User: The target is an HTH MarR-type domain-containing protein from a Thermoprotei archaeon: MCLEDEEFMVLYAIFKTPSISVNQLYRRLRGRISKVKMIEVLKKLTEAGLVKRVRDPRHKQRIMLFLKDDVQRLARSIVEKTRETAKNSIVERADSLLRKYLIVASKISDPIVRDFLKRLVLAEIAEFLNTNNGLR

The starting antibody Fv is: VH: QVQLVQSGAEVKKPGESLKISCKGSGYTSEYELTGWVRQKPGKGLEWVGIILPTEGAARYSPSFQGLVTFSADKSSSTAYLQWSSLQASDTAIYYCARYDLLSRKIAFEVWGQGTTVTVSS VL: QSVLTQPPSASGTPGQRVTISCSGGSSNIGSSSVNWYQQLPATAPKLLIYNDNKRPSGVSDRFSGSKSGTSASLAISGLQSVDEADYFCAADDDSDDPILFGGGTKLTVL

A model of the two together, with the target as the first chain:
């Protein structure tokens, strides 16, 4: 079973900004997903236990979003820079991300979590490719 | 067995647009990078850029930034190299090459046959 | 910016050992894998050596690669007339120009 594109976009946005509010998430993703579809995706991901909803103690009507703790930790372990993975070379960096994903994925039985982590690696490689398309 | 087949030779005039293709067959991977390499007549190899077809993300050599555009059609395993306005200095053979991260070779292992582009008035 | 420097030409007689050098810097050869490509006349380049010193399936063991510091070397032993080609080194670079090719070495078999 694979994540739909909208499901991945939501999970990835929450991964990048833990505690993002529902309104902030929509502002980040509008133009790529309708508000109705985003709410449907959030409901599905919450029911699947992949997303947690927490009421903001500072703003009682605001809901903060988090990934399931172990999913957040696994994703961070793949993308976190280390001495060995802090390469600026496109191909060396991409290879390092892929190697870390393969190690982590070999230990995960949940196919949805594996698919999220796989797509996370592709999204991170794409971000790195795009970073230097400006002039230098 | 992986093969890259490129579109046929093109003869163009300065100012014309052009889109050439590179179609992969055989084994495919979501971690496949497609590189573009230029070789002017009698000269060496020049890196033009690289694209990750599954995401559409691309990196251009500084010498080609703003001069060419890469794209890809994931459903047909085809990558494209495109000019909006050709110049005589674009006359060259253009190769596509595959960089498959799953192979762990960190190299362009498979090359297309090349597309000869001639730009003259 | 970073460049990979190769001699423009090299030559040898059949049976000899020929070495082609590739000089770079700490941002490329010094920190990344080096590849070598062979381009026979009027053909596409072909991967000859990858990851500094490894041969793909189908490449003769007469070809060997090595790397020391910021320099790499391709050696061809038992030189044959079919080895007459252009040879290019390549490496990733950790600057804004992330893939470098050397200028190429035309090998002539005398």

Where do they meet?

Reply: On a mostly helical stretch of the target, roughly Lys87 to Asn133. All structures and binding effects here are predictions, not experimental findings. H: and L: mark the antibody's heavy and light chains, each numbered sequentially; unprefixed residues are the target's.

User: Would L:aspartate 92 to arginine bind better or worse?

Reply: Neither; predicted binding is about the same. Aspartate packs against and hydrogen-bonds to Ser89, which arginine only grazes. A new salt bridge from L:Asp94 to Lys87 may compensate. The start remains the parent sequence, the best so far.

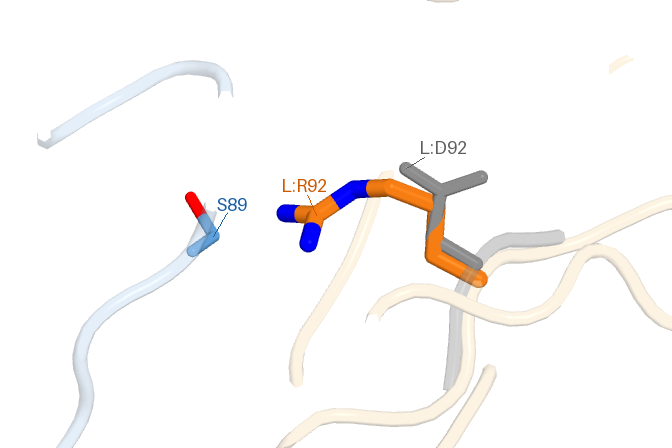
L:aspartate 92 to arginine near Ser89, with the old side chain gray, the new orange and target residues blue. In every panel, a dashed line is a polar contact in that particular model; the text counts only contacts that most of the models share.

User: Is the H:arginine 59 to asparagine version a better binder?

Reply: No, they are predicted to be on par, so arginine stays. Both pack against Ile90 and Leu129 and hydrogen-bond to the target backbone, so asparagine seems to do a similar job.

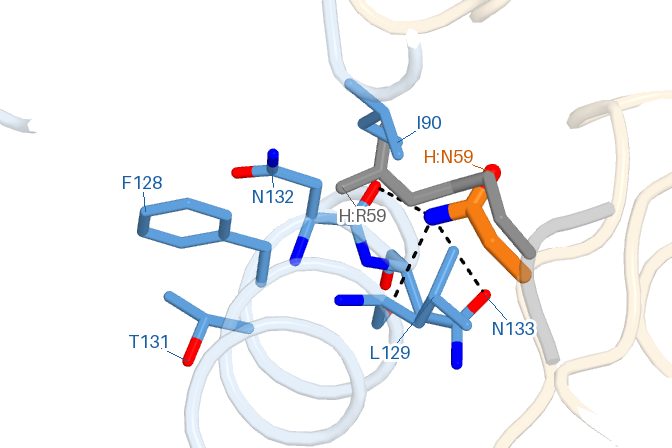
H:arginine 59 to asparagine near Ile90, Phe128, Leu129, Asn132 and Asn133.

User: Does H:isoleucine 106 to leucine strengthen the hold?

Reply: Yes, predicted binding strengthens, and leucine joins the parent sequence. Both isomers contact Val91 and Asp95, while backbone hydrogen bonds to Asn133 and Glu92 disappear elsewhere. The contacts don't explain the gain.

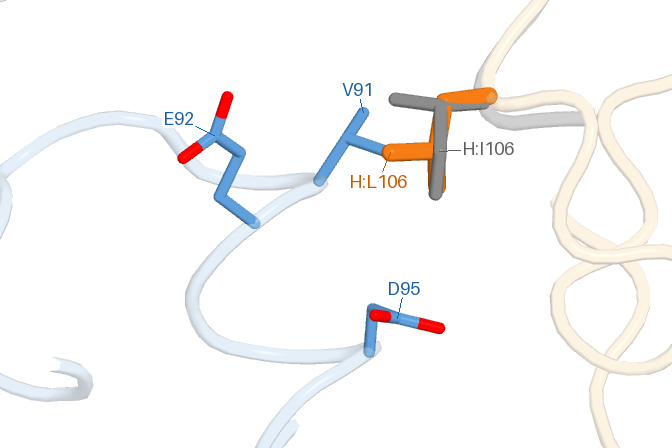
H:isoleucine 106 to leucine near Val91, Glu92 and Asp95.

User: What consequence does H:leucine 52 to glutamate have?

Reply: Predicted binding becomes far weaker, so leucine stays. It rests against Ile125, whereas the variant has no reliable placement. Burying a charge against this hydrophobic surface is probably costly.

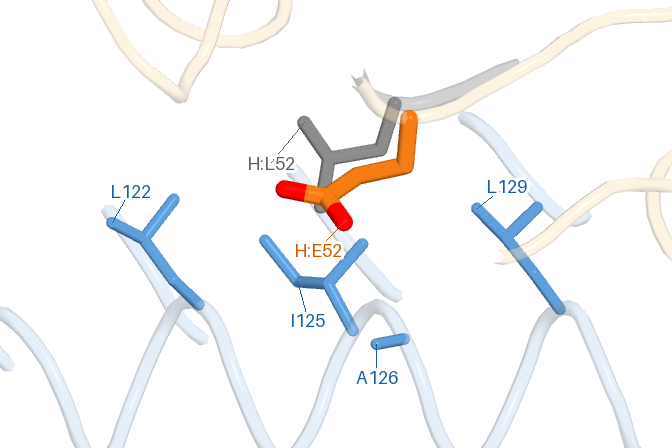
H:leucine 52 to glutamate, overlaid on the parent's pose, near Leu122, Ile125, Ala126 and Leu129.

User: Should I order H:isoleucine 50 to phenylalanine with L:aspartate 94 to serine?

Reply: Predicted binding improves, and both enter the parent sequence. Isoleucine only brushes Ile90 and Leu129, while the larger ring packs against Val91. Serine gives up aspartate's hydrogen bond to the Asn88 backbone, and H:Leu101 gains Ile125. Fuller hydrophobic packing may help, but neither substitution can be credited alone.

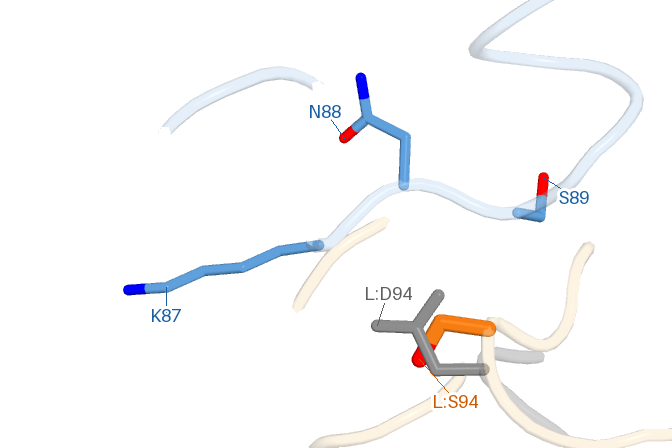
L:aspartate 94 to serine near Lys87, Asn88 and Ser89.

User: Does H:alanine 57 to proline with L:serine 32 to lysine make a better binder?

Reply: No, a far poorer one is predicted, and both are dropped. Proline keeps alanine's contacts with Ala126 and Leu129. Where serine skims Glu92, lysine forms a salt bridge, and it also hydrogen-bonds to the Lys87 backbone. These contacts don't account for the loss; proline might strain its loop, but this step cannot assign blame.

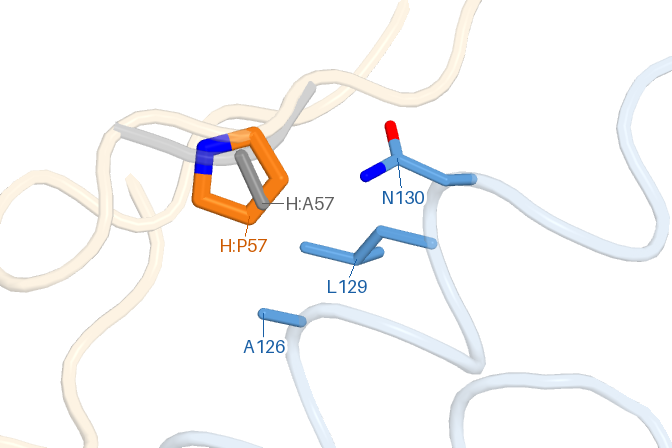
H:alanine 57 to proline near Ala126, Leu129 and Asn130.

User: Does H:arginine 59 to valine tighten binding?

Reply: No, predicted binding gets much weaker, so arginine stays. It lies against Ile90 and Leu129, while the valine variant cannot be placed confidently. Since asparagine is tolerated earlier, the position may need a polar group able to reach the target backbone, rather than a positive charge.

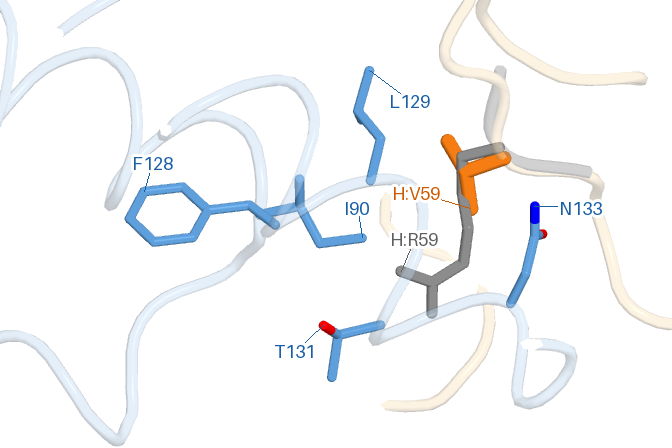
H:arginine 59 to valine near Ile90, Phe128, Leu129 and Thr131.

User: What does H:tyrosine 31 to phenylalanine do?

Reply: Predicted binding becomes stronger, and this becomes the parent sequence. Tyrosine packs against Leu98 and Leu122; phenylalanine adds Lys118, Val121 and Ile125. Without the hydroxyl, the ring probably settles more fully into this largely nonpolar patch.

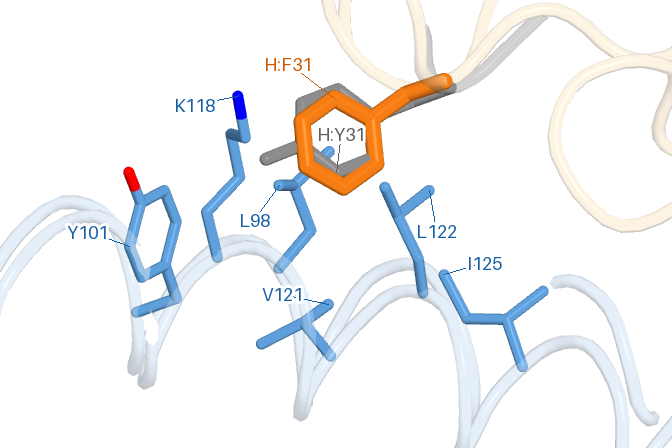
H:tyrosine 31 to phenylalanine near Leu98, Lys118, Val121, Leu122 and Ile125.

User: Is H:leucine 52 to isoleucine better or worse?

Reply: Worse; predicted binding drops, so leucine stays. Isoleucine keeps Ile125 and adds Ala126 and Leu129, but H:Glu30 loses packing against Lys118, H:Ala57 against Leu129, and H:Leu102 against Leu102. Branching nearer the backbone may shift the fit, suggesting that shape matters alongside hydrophobicity.

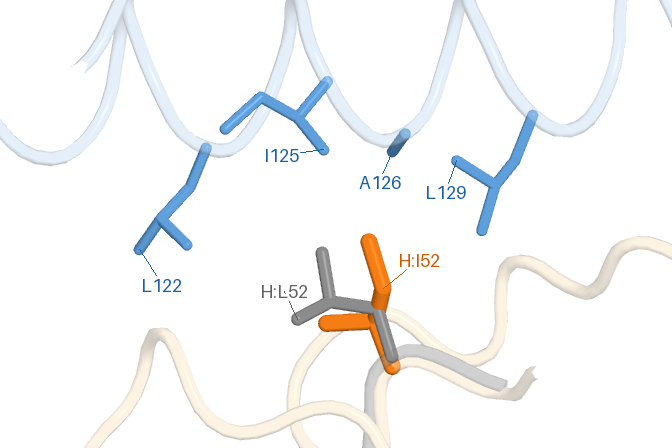
H:leucine 52 to isoleucine near Leu122, Ile125, Ala126 and Leu129.

User: Is the L:aspartate 93 to serine version a better binder?

Reply: No, the predictions put them level, and aspartate stays. Either residue only grazes Ser89, so the charge seems to matter little.

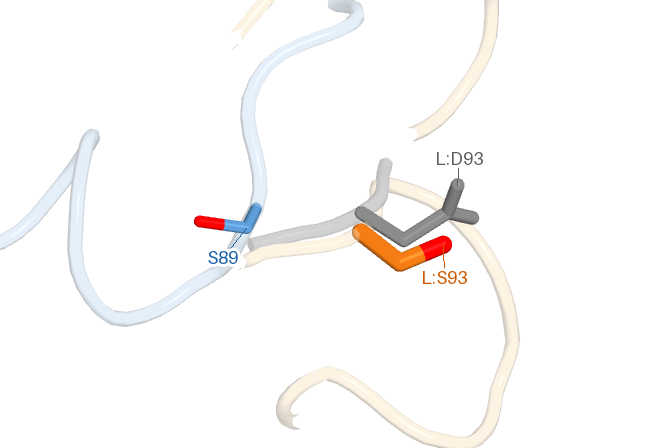
L:aspartate 93 to serine near Ser89.

User: Does H:glutamate 55 to methionine strengthen the hold?

Reply: No, predicted binding stays roughly where it is, and glutamate remains. Both lie against Leu122 and Ala126, with methionine adding Ala123. Their similar carbon stems may supply the useful contact.

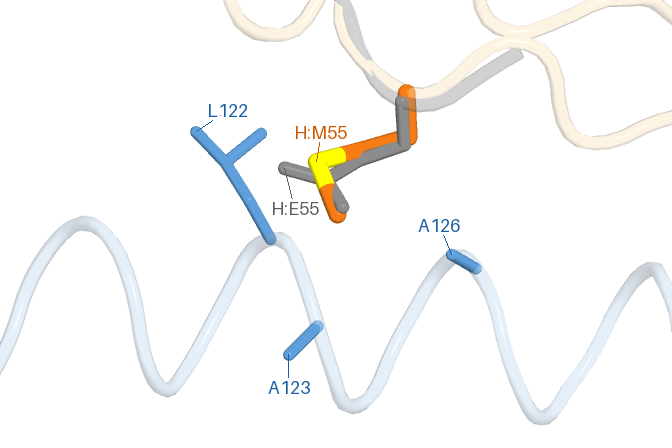
H:glutamate 55 to methionine near Leu122, Ala123 and Ala126.

User: What follows from H:leucine 33 to tyrosine with H:leucine 101 to aspartate?

Reply: Predicted binding becomes far weaker, and both leucines stay. H:Leu33 lightly touches Val91 and Leu129, and H:Leu101 packs against Ala94 and Ile125; the variant has no dependable pose. Tyrosine could crowd the interface, or aspartate could bury a charge, but their effects cannot be separated.

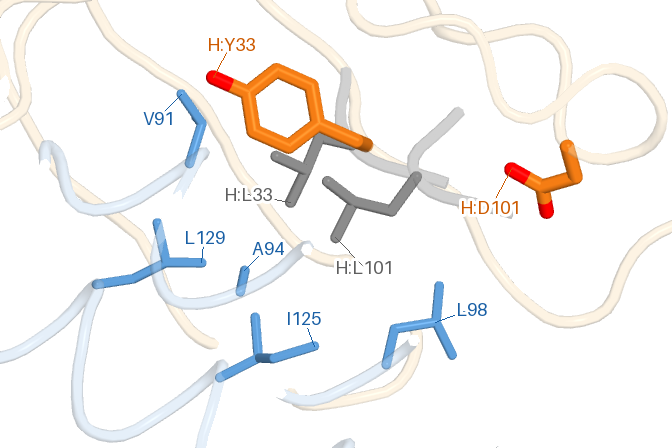
H:leucine 33 to tyrosine and H:leucine 101 to aspartate, overlaid on the parent's pose, near Val91, Ala94, Ile125 and Leu129.

User: Would L:aspartate 97 to glutamine bind better or worse?

Reply: Neither; predicted binding is about the same, probably because neither residue makes lasting contact with the target. Aspartate stays.

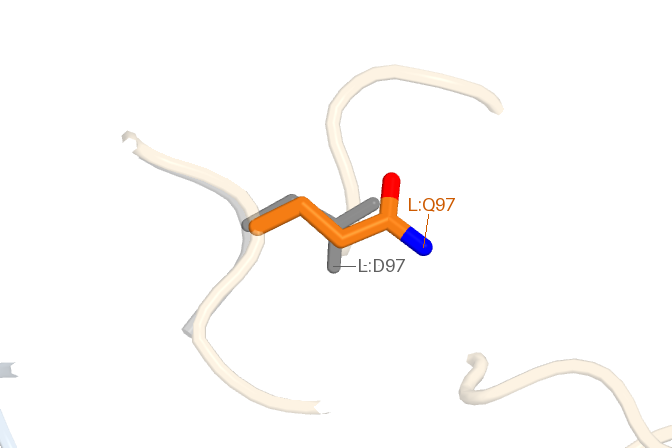
L:aspartate 97 to glutamine, with no target residue close enough to draw.

User: Does H:threonine 54 to alanine with L:serine 33 to tyrosine make a better binder?

Reply: No, it is predicted to be on par, and neither is kept. Before and after, H:54 only brushes Leu122 and L:33 only brushes Glu92. Elsewhere, L:Ser32 gains a hydrogen bond to Glu92 while H:Leu101 loses Ile125, among shifts that may cancel.

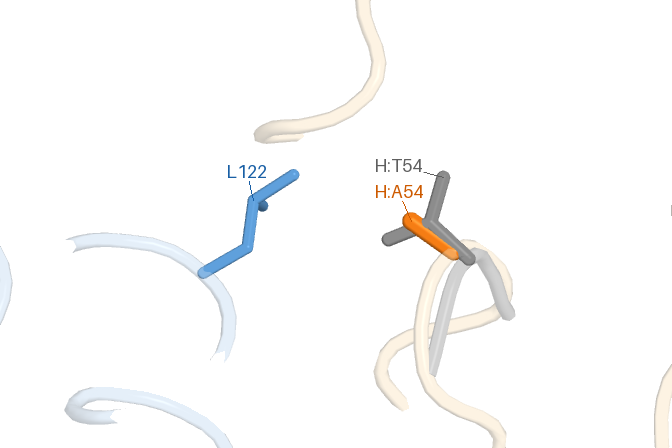
H:threonine 54 to alanine near Leu122.

User: Which design is best overall?

Reply: The one carrying H:Phe31, H:Phe50, H:Leu106 and L:Ser94. It is predicted to bind far better than the start, with a confidently modelled interface: VH: QVQLVQSGAEVKKPGESLKISCKGSGYTSEFELTGWVRQKPGKGLEWVGFILPTEGAARYSPSFQGLVTFSADKSSSTAYLQWSSLQASDTAIYYCARYDLLSRKLAFEVWGQGTTVTVSS VL: QSVLTQPPSASGTPGQRVTISCSGGSSNIGSSSVNWYQQLPATAPKLLIYNDNKRPSGVSDRFSGSKSGTSASLAISGLQSVDEADYFCAADDSSDDPILFGGGTKLTVL

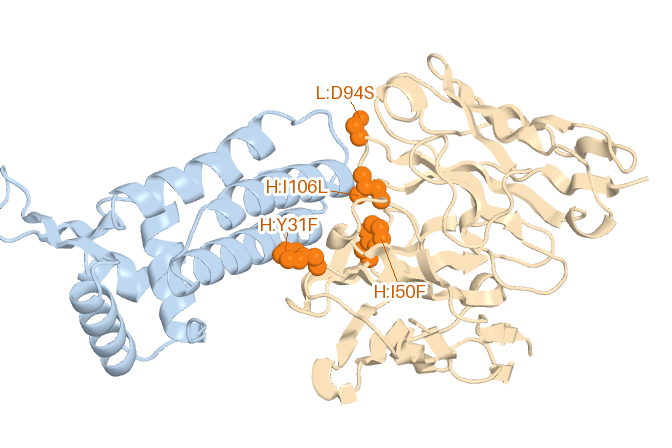
The final complex, with the target pale blue, the binder pale orange and side chains that differ from the start as orange spheres.

User: What does this target want from a binder?

Reply: The predictions favor well-fitted hydrophobic side chains against its helices: phenylalanine at H:31 among Leu98, Val121, Leu122 and Ile125, leucine at H:52 against Ile125, and leucine at H:106 beside Asp95. Phenylalanine at H:50 meets Val91, though it is favored only as a pair with L:Ser94. H:Leu101 and H:Leu102 extend this packing.

At H:59, they favor arginine or asparagine, which can both pack and hydrogen-bond to backbone. Salt bridges from H:Glu30 to Lys118 and H:Arg104 to Asp95 persist, though untested. H:55, L:92, L:93 and L:97 tolerate the substitutions tried.

They disfavor glutamate or isoleucine at H:52, valine at H:59, and the pairs H:Pro57 with L:Lys32 and H:Tyr33 with H:Asp101. Extra contacts alone do not ensure better predicted binding.